Interviewer: The target is a DUF1273 family protein from Anaerotignum, possibly just one domain of it: MKTKTCCFSGHRELYPKKIPLLEKELHKIIADCIEKGYRRFLCGGAKGFDFLAAKTLLAHQNTYPEIQLEIVFPYHYLPSMWKEIAAKANSLTYLSETYYPGCFYARNRYMVSQSHGIIYYLEKETGGTAYTVRCAKNSSLALFPITLSSESEW

The starting design is a 69-residue minibinder: MTEEEAVEIVEDLAEQLRKAGDDKEKQASVINEIYEFFFYHEDSPVLMELKKELKEEFLKEGIDFDDYS

Predicted structure:
């Protein structure tokens, strides 16, 4: 039986005041995915949203020990920020032994190719998250968008 | 990889960005790779100074790396 798999995609720079709300929404949408049968979660090892998502997913393992966190890096290099989470992840995947041009986009395409759904946080139409979401739509992945109300606009 | 190798990679990426011209898809692709590569090397003062220099250079040309975060 194929493990129902979801990947994460989101911005690398997060506004600090939005992080608590984003974390709350991550908890809710991860729980929704688990209820829908998702058990394998792929995270790209990037700054910002990826880090927050991986941390939130690990917290859910305390309640749902059957879910799995896999971190997918484009080449064999572990950013220092990720050392603690990587030690707690169920799996680490390095897609290449060395850096090569385009490896970060290849990492994103790999995660989409392995997934049945995507949890994403997209505030701007530019950048790698927009590209990854387009790939997910073209591959007919189930979409789990996170949309935040902007308190700063009130 | 060594700091010198990382600097060479960033310089090659910067040149790719200069050559992209008005190709927005190529611009976005290269900027995304530059940004994530700098994250992988944020412990390097040499690479962080290079990041600052490149951000200033491209901002003068209307390209704000922070728009691609």
């Amino acid at each position: 039986m194929k493990t129902k798999t979801c990947c994460f995609s989101g911005h690398r720079e997060l506004y600090p005041k939005k992080i608590p709300l984003l974390e709350k929404e991550l908890h809710k949408i991860i729980a929704d995915c688990i209820e829908k049968g998702y058990r394998r979660f792929l995270c790209g090892g990037a700054k910002g949203f990826d880090f927050l998502a991986a941390k939130t997913l690990l917290a859910h393992q305390n309640t749902y020990p059957e879910i799995q966190l896999e971190i997918v890096f484009p080449y064999h290099y572990l950013p220092s920020m990720w050392k603690e989470i990587a030690a707690k992840a169920n799996s680490l995947t390095y897609l290449s032994e060395t850096y090569y041009p385009g490896c970060f986009y290849a990492r994103n395409r790999y995660m989409v190719s392995q997934s049945h759904g995507i949890i994403y946080y997209l505030e701007k139409e530019t950048g790698g998250t927009a590209y990854t979401v387009r790939c997910a739509k073209n591959s007919s992945l189930a979409l789990f968008p996170i949309t935040l109300s902007s308190e700063s606009e009130w | 990889m060594t700091e010198e190798e990382a600097v060479e990679i960033v310089e090659d990426l910067a040149e790719q960005l200069r050559k992209a011209g008005d190709d927005k898809e190529k611009q976005a692709s290269v900027i995304n790779e530059i940004y994530e590569f700098f994250f992988y090397h944020e412990d390097s003062p040499v690479l962080m100074e290079l990041k600052k220099e490149l951000k200033e250079e491209f901002l003068k040309e209307g390209i704000d790396f922070d728009d691609y975060s």

How does it sit?

Designer: Its second helix lies across a loop-rich site. Binder Glu36 pairs with target Arg12 and Arg107, binder Phe39 and Tyr40 nestle among aromatic side chains and prolines, and the binder's tail reaches target Arg12, Glu13 and Thr126. All structures and binding outcomes here are computed, not measured.

Interviewer: True or false: with Glu36Lys and Phe39Pro in helix 2, predicted binding falls below the starting design's.

Designer: True, far below, and no reliable pose emerges. Lysine would put positive charge beside the target's arginines. Proline could distort the helix and removes a ring that rests on target Pro79, Met81 and Trp82. Either could be responsible.

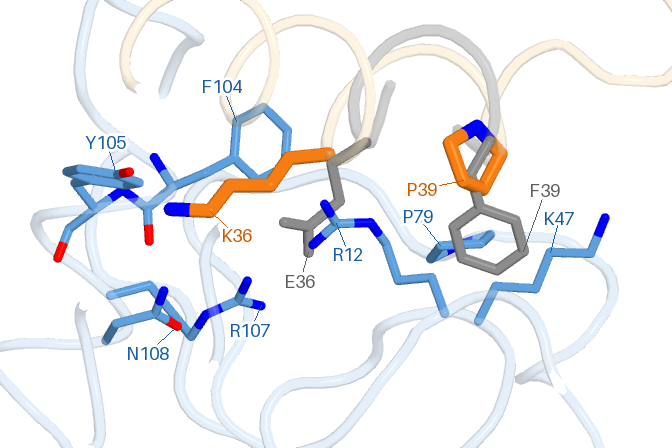
Glu36Lys and Phe39Pro, overlaid on the earlier pose near target Arg12, Pro79 and Arg107, with old side chains gray, new ones orange and target residues blue. Dashes in these pictures mark polar contacts in a single prediction; the text follows the consensus of the predictions, so the two can differ.

Interviewer: Does Glu36Val alone give better predicted affinity than the parent sequence, our best so far?

Designer: No, poorer, and the pose is uncertain. Valine cannot form glutamate's salt bridges to target Arg12 and Arg107, which suggests the negative charge matters.

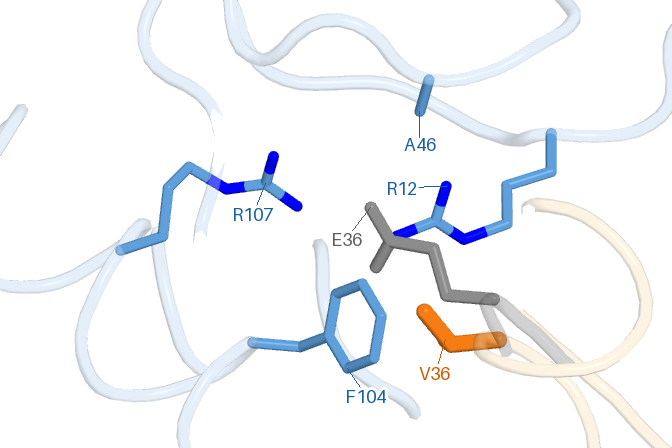
Glu36Val with target Arg12, Phe104 and Arg107.

Interviewer: Could you say whether Ser29Ala, earlier in that helix, is favorable?

Designer: Yes, it is predicted to be, and it enters the parent sequence. Both side chains lie against target Tyr105. Alanine probably suits that ring better, with no hydroxyl to satisfy, and it also favors helix formation.

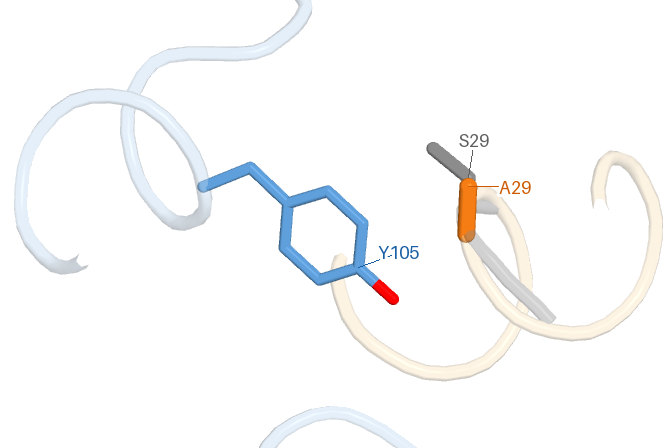
Ser29Ala beside target Tyr105.

Interviewer: True or false: Met1Leu, Glu33Leu, Phe39Leu and Tyr68His together weaken binding.

Designer: True, greatly, in the prediction, with no dependable pose. Leucine cannot make Glu33's hydrogen bonds to target Tyr99 and the Gly102 backbone, and offers less surface than Phe39. Met1's contact with target Tyr99 and Tyr68's with Thr126 are also at stake, so no single cause stands out.

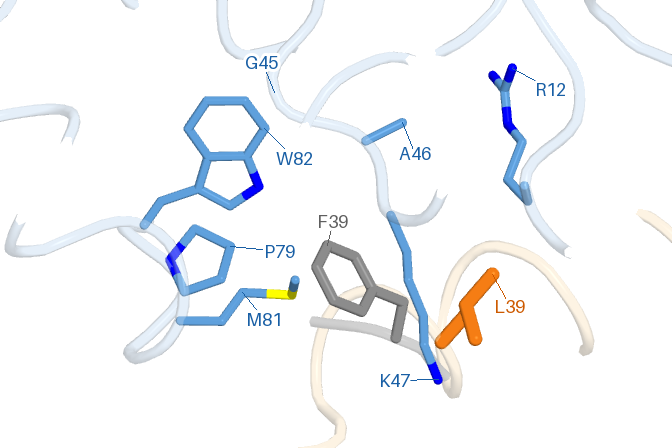
Phe39Leu among target Ala46, Lys47, Pro79, Met81 and Trp82.

Interviewer: Does Phe37Ala, in helix 2, improve affinity?

Designer: No, modelled affinity is poorer. The ring rests on target Tyr99, whereas alanine touches Phe104 instead. Binder Glu33 also stops packing against Tyr99, and binder Asn32 shifts its hydrogen bond from target Arg12 to Tyr105. The ring seems to help seat the helix.

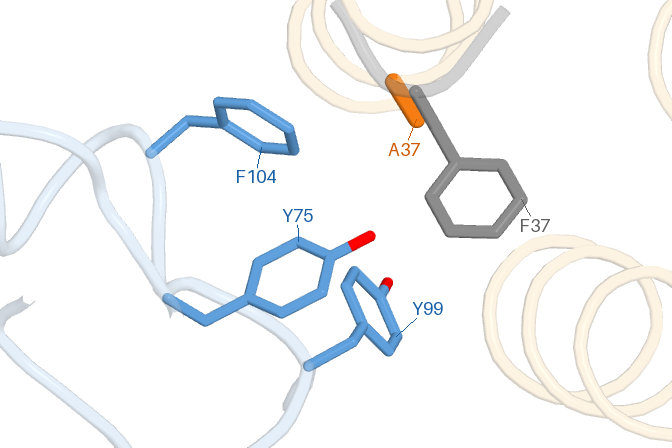
Phe37Ala with target Tyr75, Tyr99 and Phe104.

Interviewer: Is Glu56Lys, in helix 3, a favorable change?

Designer: It is predicted to be neutral, so the parent sequence stays. Neither residue keeps contact with the target, which probably explains why reversing the charge matters little.

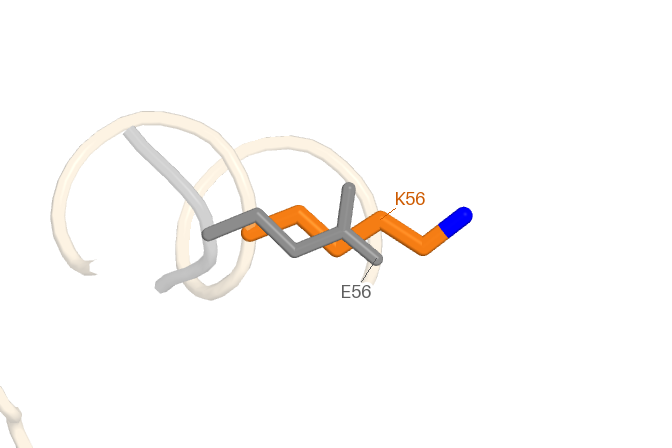
Glu56Lys, with no target residue close enough to draw.

Interviewer: True or false: with His41Tyr, at the end of helix 2, the design binds less well.

Designer: True, as computed. Histidine grazes target Tyr75, but the larger tyrosine finds no lasting partner. Binder Asp43 also loses its hydrogen bond to target Ser80, and binder Tyr35 loses contact with target Arg12.

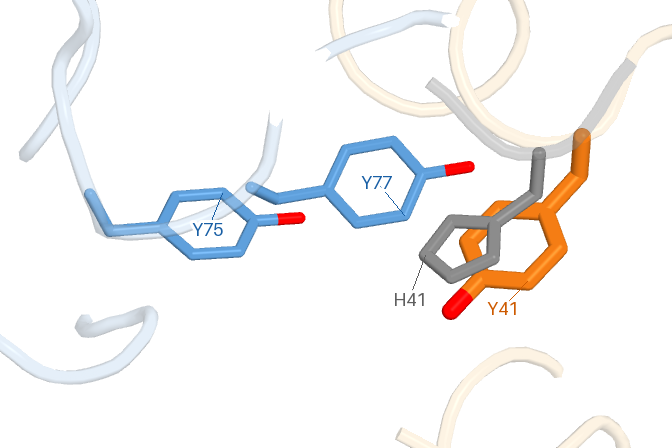
His41Tyr near target Tyr75 and Tyr77.

Interviewer: Does His41Arg give better affinity than the parent sequence?

Designer: No, predicted affinity is poorer. Arginine only brushes target Tyr77, and the bond from binder Asp43 to target Ser80 disappears again. Both longer replacements may disturb the adjoining binder loop, so histidine stays.

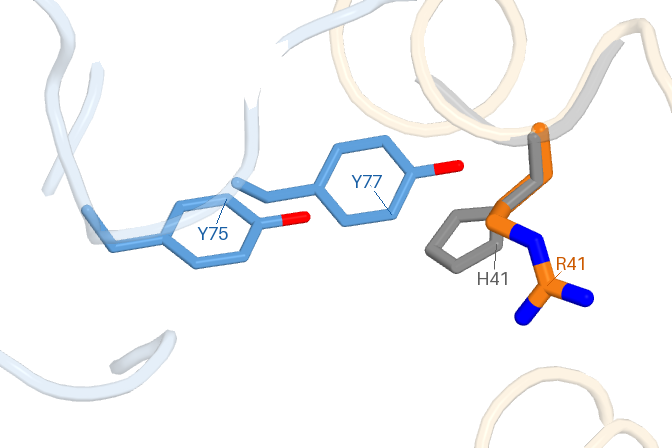
His41Arg near target Tyr75 and Tyr77.

Interviewer: Would you call Ser69Asp, at the tail's tip, favorable?

Designer: Yes, in the model, and it carries forward. Serine makes a backbone hydrogen bond with target Arg12 and touches Glu13. Aspartate forms a salt bridge with Arg12, bonds to the backbones of Arg12 and Glu13, and engages His11. A carboxylate appears well matched to this loop's positive charge and backbone amides.

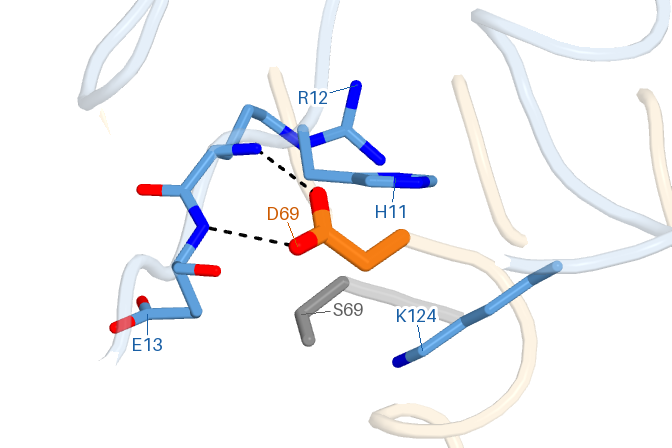
Ser69Asp with target His11, Arg12, Glu13 and Lys124.

Interviewer: True or false: Glu33Asp with Tyr35Lys, both in helix 2, weakens binding.

Designer: False; predicted binding improves, and both are kept. The shorter aspartate retains the hydrogen bonds to target Tyr99 and Gly102 but no longer packs against Tyr99 or Pro101. Lysine gives up tyrosine's contact with target Arg12. Meanwhile binder His41 meets target Tyr77, and binder Asp69 gains backbone bonds to target Thr126 and Thr129. The benefit may be indirect, and neither substitution can claim it alone.

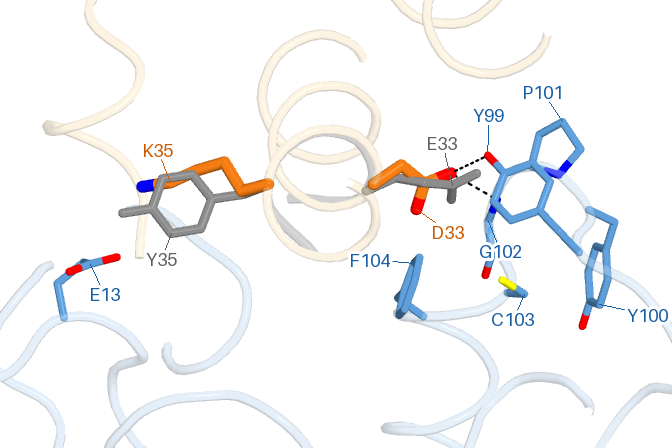
Glu33Asp and Tyr35Lys with target Glu13, Tyr99, Gly102 and Phe104.

Interviewer: Does Lys60Ala, in helix 3, raise affinity?

Designer: No, computed affinity is about equal, and it is not adopted. This position has no sustained target contact before or after.

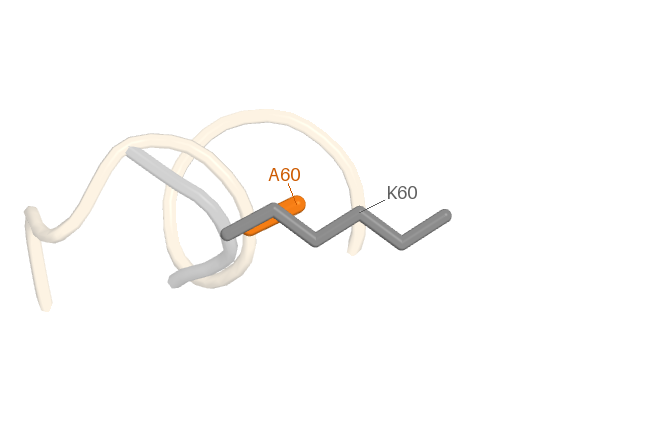
Lys60Ala, with no target residue within drawing range.

Interviewer: Is it favorable to combine Leu13Trp, in helix 1, with the reversal Asp33Glu?

Designer: No, it is predicted to be unfavorable. Tryptophan hydrogen-bonds to target Tyr99, which leucine only skims, and glutamate regains Pro101. But binder Ala29 and Asn32 stop packing against target Tyr105, and binder Glu36 loses its salt bridge to target Arg107. The combined bulk may displace helix 2.

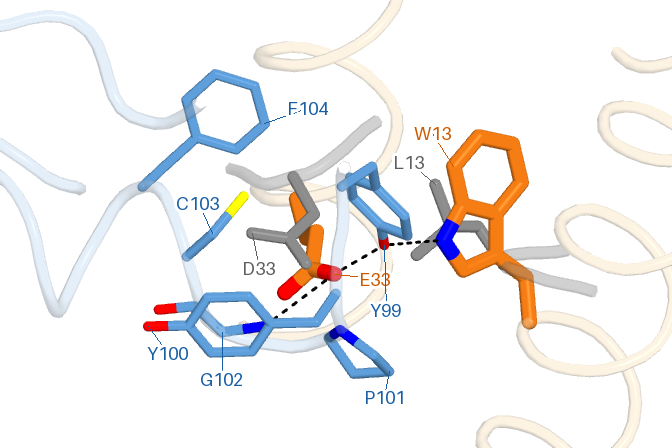
Leu13Trp and Asp33Glu with target Tyr99, Pro101, Gly102 and Phe104.

Interviewer: True or false: with Glu36Ile, the design binds less well than the parent sequence.

Designer: True, much less well by prediction, and without a trustworthy pose. Like valine, isoleucine might cover target Phe104 but cannot pair with Arg12 or Arg107. The contacts don't explain why this drop is steeper.

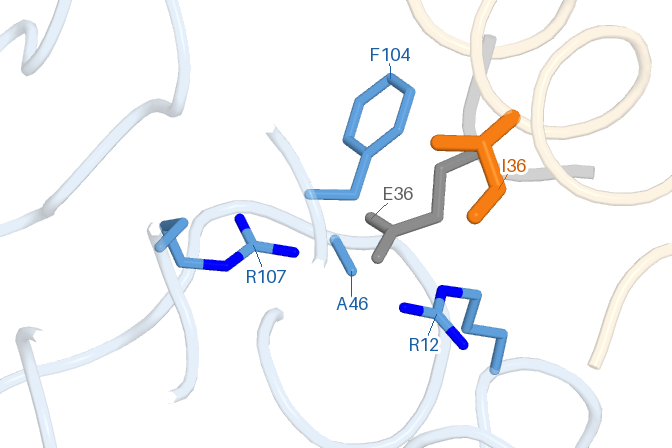
Glu36Ile with target Arg12, Phe104 and Arg107.

Interviewer: Do Glu11Lys, in helix 1, and Asp43Glu, in the loop after helix 2, improve affinity?

Designer: Yes, predicted affinity is better, and both join the parent sequence. Aspartate by now hardly reaches target Ser80, while the longer glutamate hydrogen-bonds to it. Position 11 stays clear of the target. The added reach is a plausible explanation, though the charge reversal could contribute.

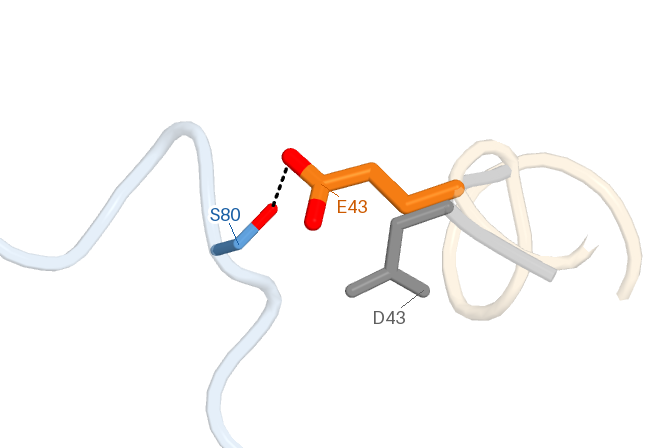
Asp43Glu beside target Ser80.

Interviewer: Could you say whether Tyr40Val with Glu42Lys, where helix 2 ends, is favorable?

Designer: No, it is modelled as unfavorable. Valine keeps much of tyrosine's packing but loses target Pro74 and the backbone bond to Tyr77. Lysine loses glutamate's faint contact with target Lys47, whose charge it shares. A less filled pocket and repulsion are both possible causes.

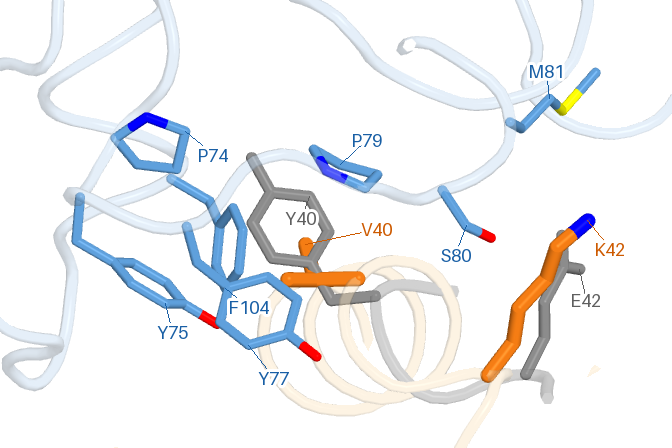
Tyr40Val and Glu42Lys with target Pro74, Tyr75, Tyr77, Pro79 and Met81.

Interviewer: True or false: Ala6Leu, Gln16Lys, Phe38Val and Phe65Met together weaken binding.

Designer: False; binding is predicted to improve, and all are kept. Lys16, in helix 1, lies against target Pro101, which glutamine scarcely meets. The others make no lasting target contact but may adjust the binder's own packing. Binder Phe37 gains target Tyr75 and Phe104, while binder Tyr40 loses its backbone bond to target Tyr77. The credit belongs to the set.

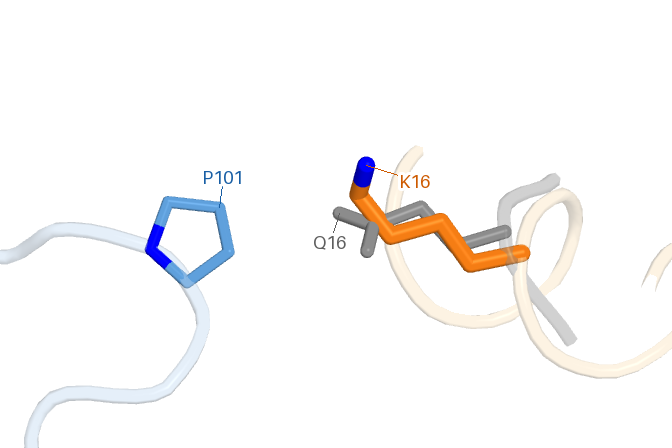
Gln16Lys beside target Pro101.

Interviewer: Which design comes out best overall?

Designer: The one from that round, with a confidently modelled interface and far better predicted binding than the start: MTEEELVEIVKDLAEKLRKAGDDKEKQAAVINDIKEFVFYHEESPVLMELKKELKEEFLKEGIDMDDYD

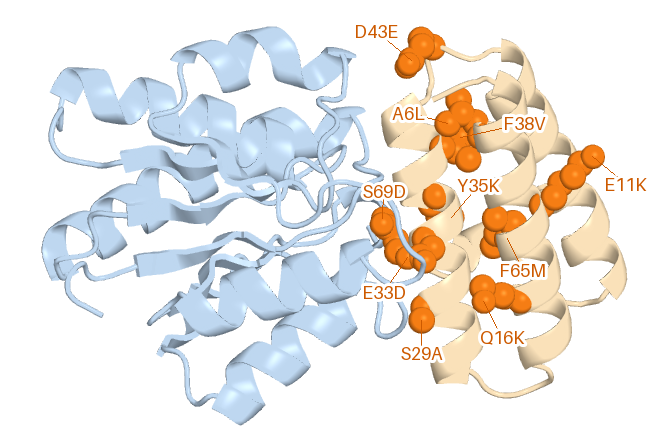
The whole final complex, target pale blue and binder pale orange, with side chains that differ from the start as orange spheres.

Interviewer: So what does this target want from a binder?

Designer: The predictions favor acidic residues at binder positions 36 and 69, facing target Arg107 and Arg12, and small alanine at 29 against target Tyr105. They favor aromatic rings over the target's hydrophobic patches: Phe37 on Tyr75, Tyr99 and Phe104, Phe39 by Met81 and Trp82, and Tyr40 by Pro74 and Tyr77. Of these rings, only Phe37 is tested alone.

Around that core, they favor histidine at 41 and, on evidence from combined substitutions, aspartate at 33 for the target's Gly102 backbone, glutamate at 43 to reach target Ser80 or, in the final model, Tyr77, and lysine at 16 against target Pro101. They disfavor losing the acid at 36, shrinking the rings, lengthening 41, and adding bulk at 13 and 33 together. The substitutions at 56 and 60, away from the interface, make little predicted difference.